# Fitting a nanobody to a DUF2294 domain

A surface that mixes oily and charged side chains poses two problems at once. A binder must shield the oily groups from water, yet offer new partners to any polar groups it covers. The target here, a bacterial DUF2294 domain-containing protein, presents such a surface across its helices and a neighbouring strand.

Target sequence: MENSSHFEEEKKTIAHFAGIFLKQEFGFPPKSLKVLMDHDLVVIRVDNFLSPAEIEMGKEKRDTSLIHEMYSNLFNKVKSSLVDRINQITSKKTISSEISINIETRVLIMTFFLFTNLIEKE

Starting nanobody: QVQLQESGGGLVQAGESLRLSCAASGGAIRDYAMGWFRQAPGKEREFVASIIGSRGDTYAMDFVKGRFTISRDNSKNTLYLQMNSLKPEDTAVYYCAAEDISDDVYTFGFADYWGQGTQVTVSS

Modelled complex:
């Protein structure tokens, strides 16, 4: 591998599986997804995941809460499926993960915190 | 430009096996996310299985998990799909696909290159 880093291939592989799992859960793919990585962190950003009908529904506060709950459930499934793949791809253990959903900006972020031995050293 | 040609389809009875092959030219399959899709009459093309990366990480959809195995031979530049315990609902045209994945933008649900497809028909 010429000037490739270990993270570059890992990012591509994570993005590939994230796209598959998102397609499975939504039936309609999001506009784009991007993966950022460091030694102890994986961040997956998903843009424009709402349908036109859901964007229109999100203009009312009550409907925004329903949309948020629905997507929280769907993305938690995707997040769970990704933990095992991320652990395999990085050869590390995910110690925690979280999601952040913003309906107005149509951005979702999944964050995976990975265990490193640096915490154990002095 | 990579070009893909599927082979190995045919008519089989339920419970039988087939192995599909996808010969690639004009590019090395190790440089792509390689996958199999299928399309039954009147339905949208659906993802079946993929293999990616130098380690050959694989994934298969739940509806084929345990029955279908994706693999590749980089020296022969060929992708395979071993299909065991075939069912009538597996009847479809099977497509080989290649996708170039960027870490900045992923064009979700599209493959960049497609084969012509090979028909698999499973009778009951």
């Amino acid at each position: 591998m010429e000037n490739s880093s270990h993270f570059e291939e890992e990012k591509k592989t994570i993005a590939h599986f994230a796209g598959i799992f998102l397609k499975q859960e939504f039936g309609f793919p999001p506009k784009s997804l991007k993966v950022l990585m460091d030694h102890d962190l994986v961040v997956i950003r998903v843009d424009n995941f709402l349908s036109p009908a859901e964007i229109e529904m999100g203009k009312e506060k009550r409907d925004t809460s329903l949309i948020h709950e629905m997507y929280s459930n769907l993305f938690n499934k995707v997040k769970s499926s990704l933990v095992d793949r991320i652990n395999q791809i990085t050869s590390k253990k995910t110690i925690s993960s979280e999601i952040s959903i913003n309906i107005e900006t149509r951005v979702l972020i999944m964050t995976f915190f990975l265990f490193t031995n640096l915490i154990e050293k002095e | 430009q990579v070009q893909l040609q599927e082979s190995g389809g045919g008519l089989v009875q339920a419970g039988e096996s087939l192995r599909l092959s996808c010969a690639a030219s004009g590019g090395a399959i190790r440089d792509y996310a390689m996958g199999w899709f299928r399309q039954a009459p009147g339905k949208e093309r659906e993802f079946v299985a993929s293999i990616i990366g130098s380690r050959g990480d694989t994934y298969a959809m739940d509806f084929v998990k345990g029955r279908f195995t994706i693999s590749r031979d980089n020296s022969k530049n060929t992708l395979y799909l071993q299909m065991n315990s075939l069912k009538p609902e597996d009847t479809a045209v099977y497509y080989c696909a290649a996708e170039d994945i960027s870490d900045d933008v992923y064009t979700f649900g599209f493959a960049d290159y497609w084969g012509q497809g090979t028909q698999v028909t499973v009778s009951s």

Numbering runs sequentially along each chain and follows no antibody scheme. All structures and outcomes here are computed predictions of the interface, not measurements.

The nanobody has three variable loops, CDR1 to CDR3. In the starting model, CDR2 lies along the target helix bearing T13, H16, F17 and I20, while CDR3 reaches the strand at target L33. Each variant is made from the best design so far, the baseline, and compared with it.

## Around target K12 and H16

What's the binding verdict on R55→N/I101→Y?

Prediction: unfavorable, with weaker binding. Binder R55 only grazes target E9, Q88 and I89, while binder I101 rests against target K12. Tyrosine may be too bulky there, but the variant cannot be placed reliably, and neither change is tested alone. Both are dropped.

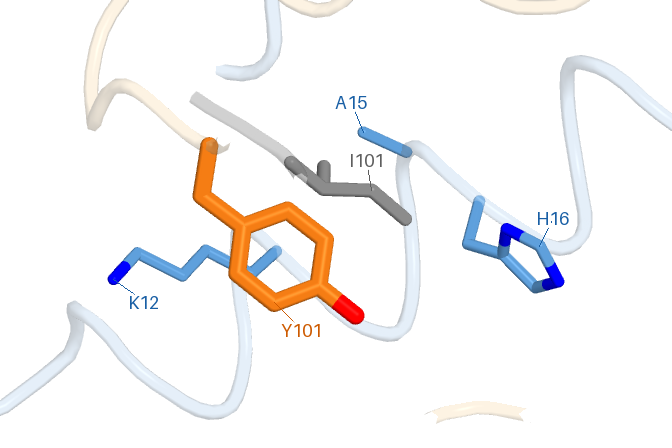
Binder I101→Y beside target K12, A15 and H16, with the old side chain gray, the new one orange and target residues blue. Only one of the repeated predictions is pictured each time, with dashes for its possible hydrogen bonds; a bond that most other predictions lack is treated as absent in the text.

In what direction, if any, would A33→Q/Y106→M move binding?

Prediction: downward. Binder A33 and Y106 both touch target H16, and Y106 also lies against target L33, sharing a backbone hydrogen bond with it. Glutamine needs more room than alanine, and methionine lacks tyrosine's flat ring. Either could matter, but the new pose is too uncertain to tell.

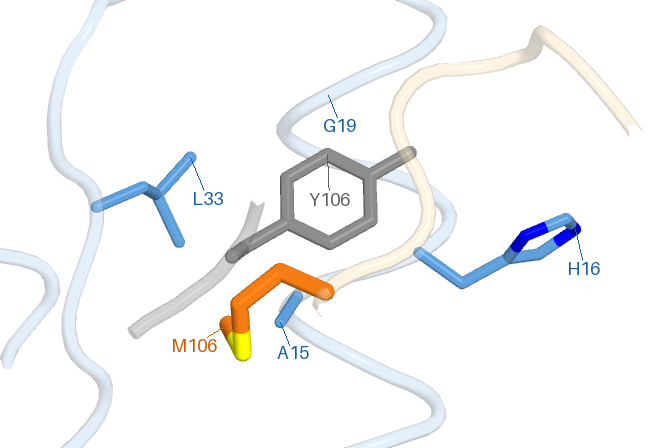
Binder Y106→M with target A15, H16, G19 and L33.

## CDR2 on the helical face

Could D57→Y cost the binder some of its grip?

Prediction: no, the grip tightens. Binder D57 lies against target F17 alone, whereas tyrosine also reaches target T13, Q88 and I89. An aromatic ring probably suits this partly oily patch better than a short, charged side chain. Although binder S50 loses its packing against target H16, this variant becomes the baseline.

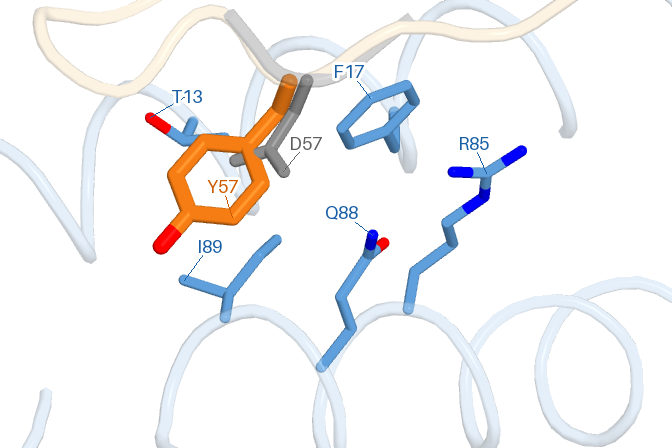
Binder D57→Y among target T13, F17, R85, Q88 and I89.

What's the verdict on I52→R?

Prediction: strongly unfavorable, with much weaker binding. Binder I52 nestles among target T13, H16 and F17. No dependable pose emerges for arginine, but a long, charged side chain plausibly fits poorly where a compact hydrocarbon sits.

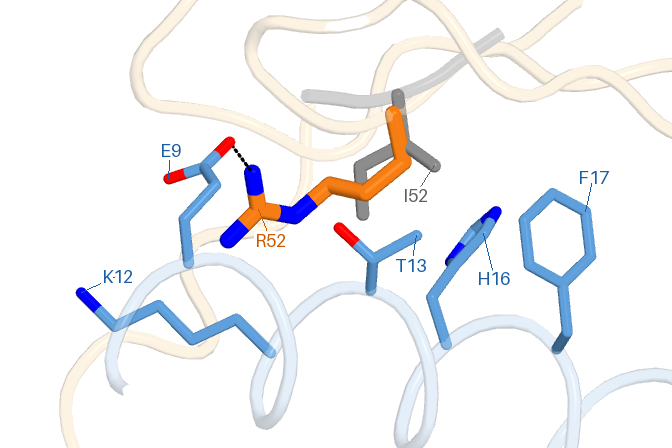
Binder I52→R with target E9, K12, T13, H16 and F17.

Which way, if any, would G53→T move binding?

Prediction: sharply downward. Binder G53 merely brushes target E9 and T13, and the variant's placement is uncertain, so contacts do not explain the drop. Glycine may permit a close approach or a backbone bend that branched threonine cannot.

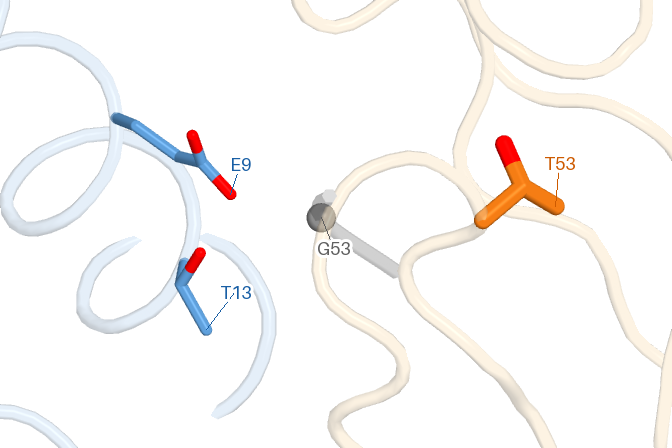
Binder G53→T near target E9 and T13, with the variant laid onto the baseline's pose.

## CDR3 near the target loop

Could F108→W loosen the binder's grip?

Prediction: no, the grip stays about as before. Binder F108 sits against target G19, K23 and P29, while the larger tryptophan finds no lasting contact. The contacts leave unexplained why this costs so little. The baseline keeps F108.

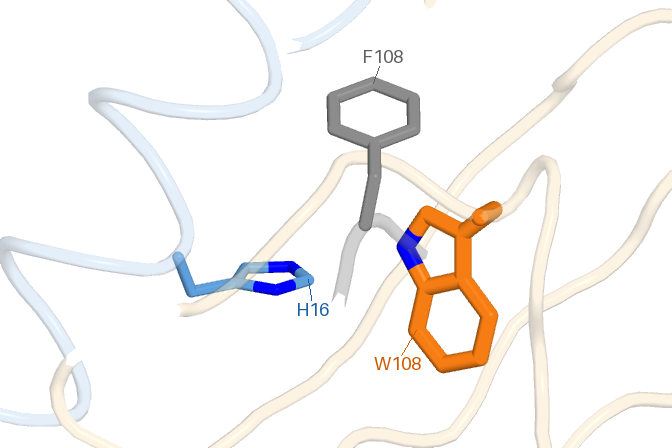
Binder F108→W and target H16, with the old binder laid onto the new pose.

## Along CDR2

What's the binding verdict on G53→R/Y57→H?

Prediction: unfavorable, with far weaker binding. The variant puts a long side chain beside target E9 and T13 and shrinks the ring that covers target F17 and I89. It has no trustworthy pose. The threonine result suggests that losing binder G53 could suffice, though histidine's share is unknown.

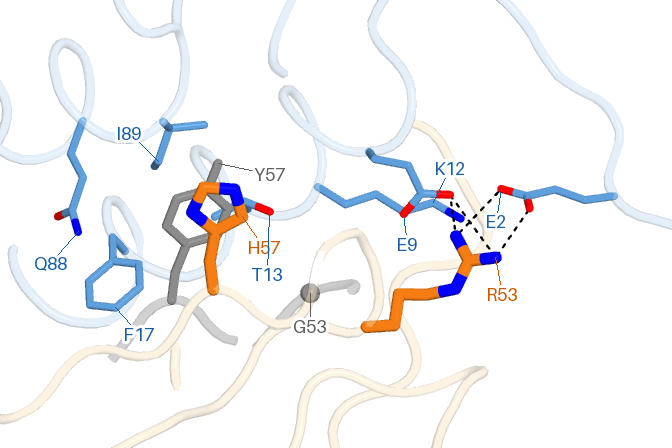
Binder G53→R/Y57→H with target residues including E9, T13, F17, Q88 and I89.

In what direction would I52→T/Y59→S move binding, if at all?

Prediction: steeply downward. Binder I52 covers target T13, H16 and F17, and binder Y59 covers target F17, I20, F21 and R85. Two small polar replacements would probably leave this oily stretch poorly covered, but the model settles on no clear arrangement to confirm it.

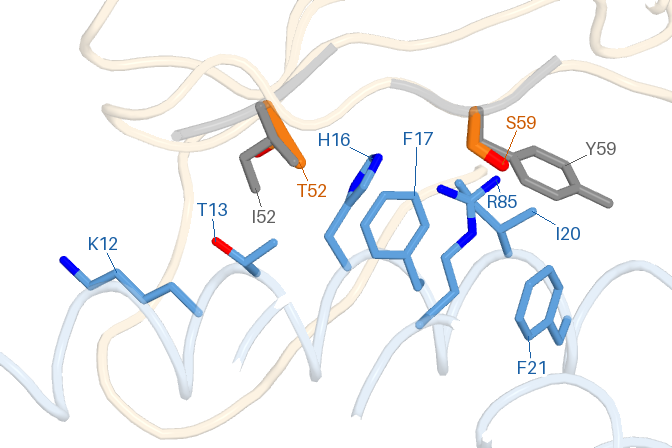
Binder I52→T/Y59→S laid onto the baseline's pose, with target residues including H16, F17, I20 and F21.

Could S50→T/S54→G cost the binder some grip?

Prediction: no, the grip is essentially unchanged. Binder T50 keeps the hydrogen bond to target H16 and adds packing against target H16 and I20. Binder G54 loses serine's side-chain bond to target E9 but retains the backbone one. Gain and loss may cancel, and neither change is kept.

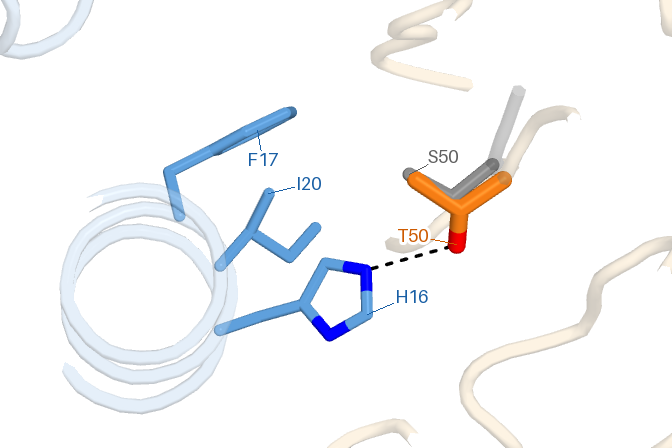
Binder S50→T beside target H16, F17 and I20.

## CDR3 beside target K12

What's the verdict on I101→R/D103→E?

Prediction: indifferent, with no real change in binding. Binder R101 trades isoleucine's packing against target K12 for a backbone hydrogen bond to it, and leans on target H16. Neither acid at binder position 103 holds a steady contact. The exchange appears even, and the baseline stands.

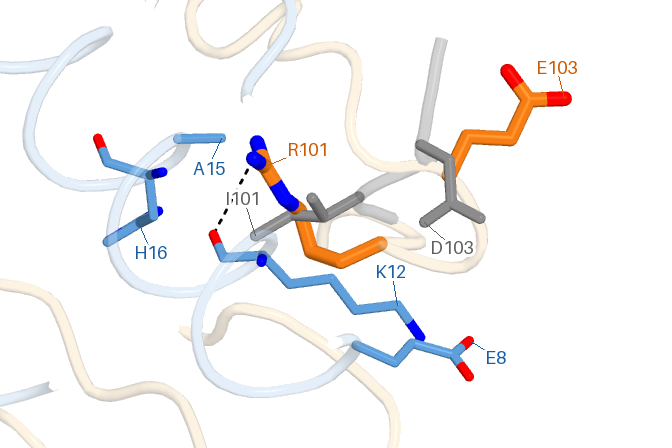
Binder I101→R/D103→E with target E8, K12, A15 and H16.

## The patch around target F17 and I89

Which way, if any, would Y57→A/T58→I move binding?

Prediction: downward. Alanine loses all of binder Y57's contacts with target T13, F17, Q88 and I89. The backbone hydrogen bond from binder position 58 to target R85 also disappears. Either loss may contribute, and renewed packing of binder S50 against target H16 does not make up the difference.

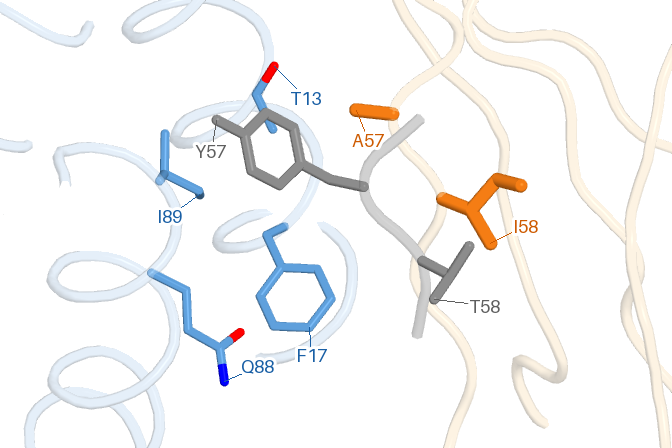
Binder Y57→A/T58→I with target T13, F17, Q88 and I89.

Could A28→T/Y57→N cost the binder some of its hold?

Prediction: yes, the hold loosens. Binder position 28 has no steady contact in either form, and N57 only skims target E9 and T13. Elsewhere, binder S50 regains packing against target H16, while binder F110 shifts from that histidine to target P29. Losing the ring is the likelier cause, though it is not isolated.

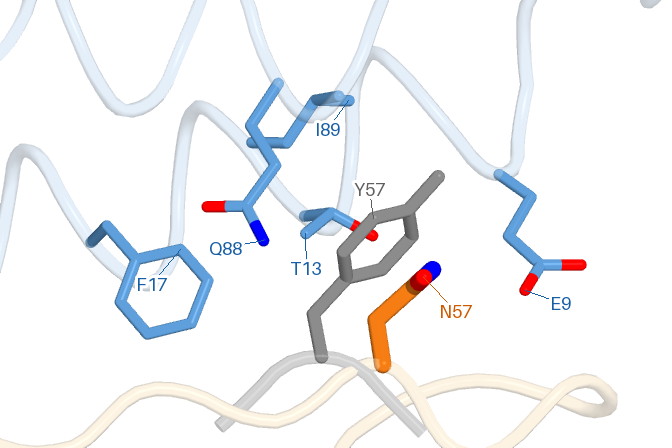
Binder Y57→N with target E9, T13, F17, Q88 and I89.

## The aromatic side chains of CDR2 and CDR3

What's the binding verdict on F110→T?

Prediction: indifferent, with binding much the same. Threonine gives up binder F110's contact with target H16. Meanwhile, binder I101 gains a backbone hydrogen bond to target K12, and binder Y59 leaves target R85. The ring at 110 seems dispensable, but the change is not carried forward.

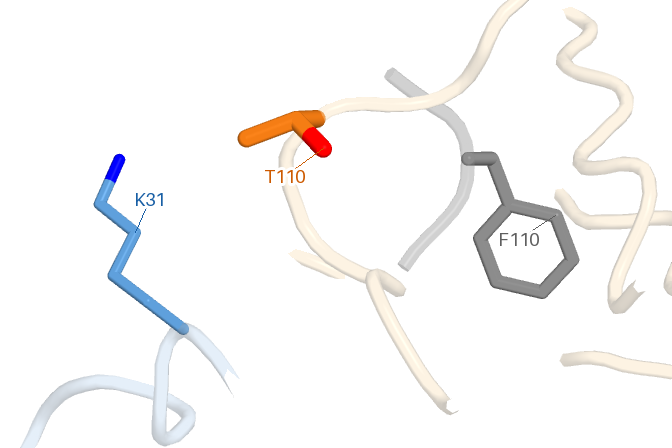
Binder F110→T and target K31, with the old binder laid onto the new pose.

In what direction, if any, would Y59→I/Y106→F move binding?

Prediction: no direction; it stays put. Binder I59 covers target F17, I20, F21 and R85 just as tyrosine does, suggesting that oily bulk is what counts there. Binder Y106 is only loosely engaged in this baseline, whereas F106 settles against target A15 and L33 and bonds to the latter's backbone. With no net gain, both tyrosines stay.

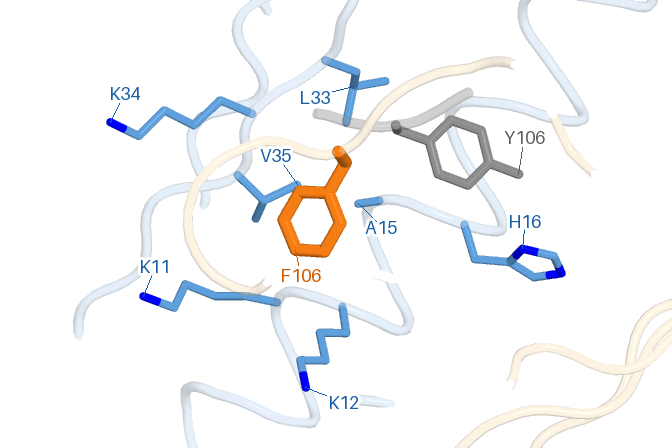
Binder Y106→F with target residues including A15, H16, L33 and V35.

Could Y57→V/F110→P weaken the grip?

Prediction: no, the grip remains about the same. Binder V57 touches only target F17, binder P110 leaves target H16, and binder T58 loses its bond to target R85. However, binder D104 gains packing and a salt bridge with target K11, plus a backbone hydrogen bond with target V35. These gains may offset the losses, so valine need not be tyrosine's equal. The baseline stands.

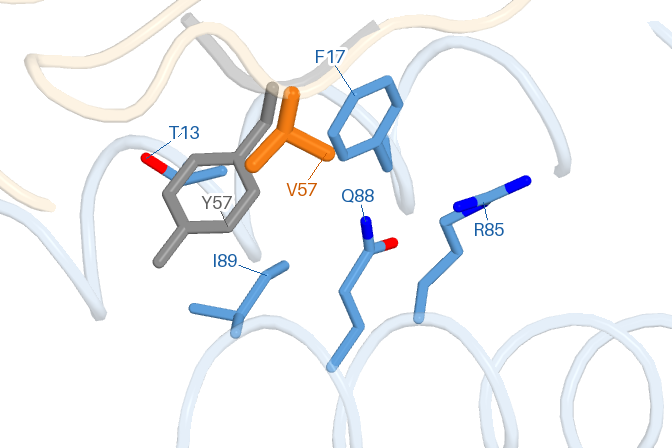
Binder Y57→V with target T13, F17, R85, Q88 and I89.

## Charged positions in CDR1 and CDR3

What's the binding verdict on R30→S/E99→R?

Prediction: highly favorable, with much stronger binding. Binder position 30 makes no steady contact before or after. Nor does binder E99, but R99 hydrogen-bonds to target H16. Binder I101 gains a backbone bond to target K12, and binder F108 adds target L22 and P30, while binder F110 leaves target H16. Arginine's reach and hydrogen-bond donors may help seat CDR3, although the two changes are not tested separately. Both are kept.

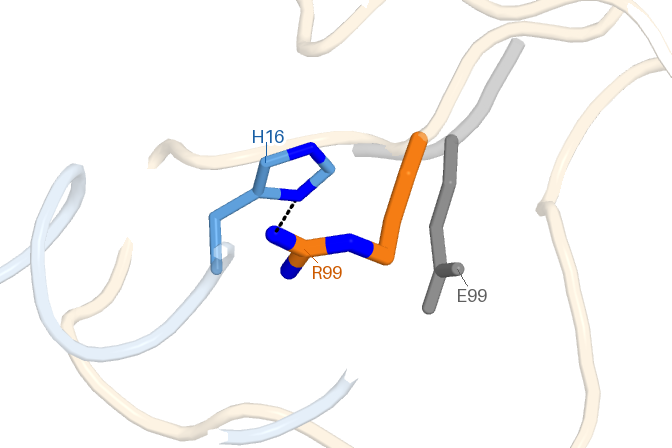
Binder E99→R beside target H16.

## The whole interface

The best design carries R30→S/D57→Y/E99→R. It is predicted to bind far better than the start, with moderate confidence in the modelled interface.

Final nanobody: QVQLQESGGGLVQAGESLRLSCAASGGAISDYAMGWFRQAPGKEREFVASIIGSRGYTYAMDFVKGRFTISRDNSKNTLYLQMNSLKPEDTAVYYCAARDISDDVYTFGFADYWGQGTQVTVSS

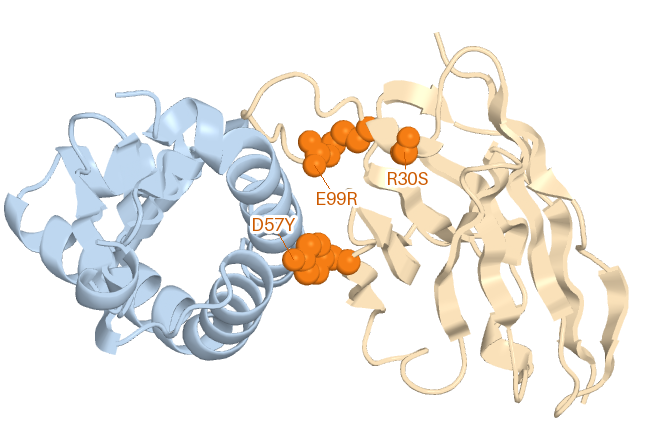
The final complex, with the target pale blue, the binder pale orange and the side chains of R30→S/D57→Y/E99→R as orange spheres.

The predictions favor hydrophobic cover for the helical face around target F17. That means compact isoleucine at binder position 52, a broad tyrosine at 57 reaching target Q88 and I89, and oily bulk at 59, where a ring appears optional.

They also favor polar partners beside that cover. Binder S50 and R99 hydrogen-bond to target H16, with the small binder A33 alongside, though R99's benefit is seen only together with S30. Binder S54 bonds to target E9, and binder D104 pairs with target K11. Aromatic binder residues 106 and 108 lie between helix and strand, making backbone bonds to target L33 and K31 respectively, and both appear to tolerate another aromatic side chain.

The predictions argue against arginine at binder position 52 and against replacing G53 with anything bulky. Less directly, because the evidence comes from paired changes, they discourage small polar residues at 52 and 59 together, and shrinking Y57 without gaining contacts elsewhere.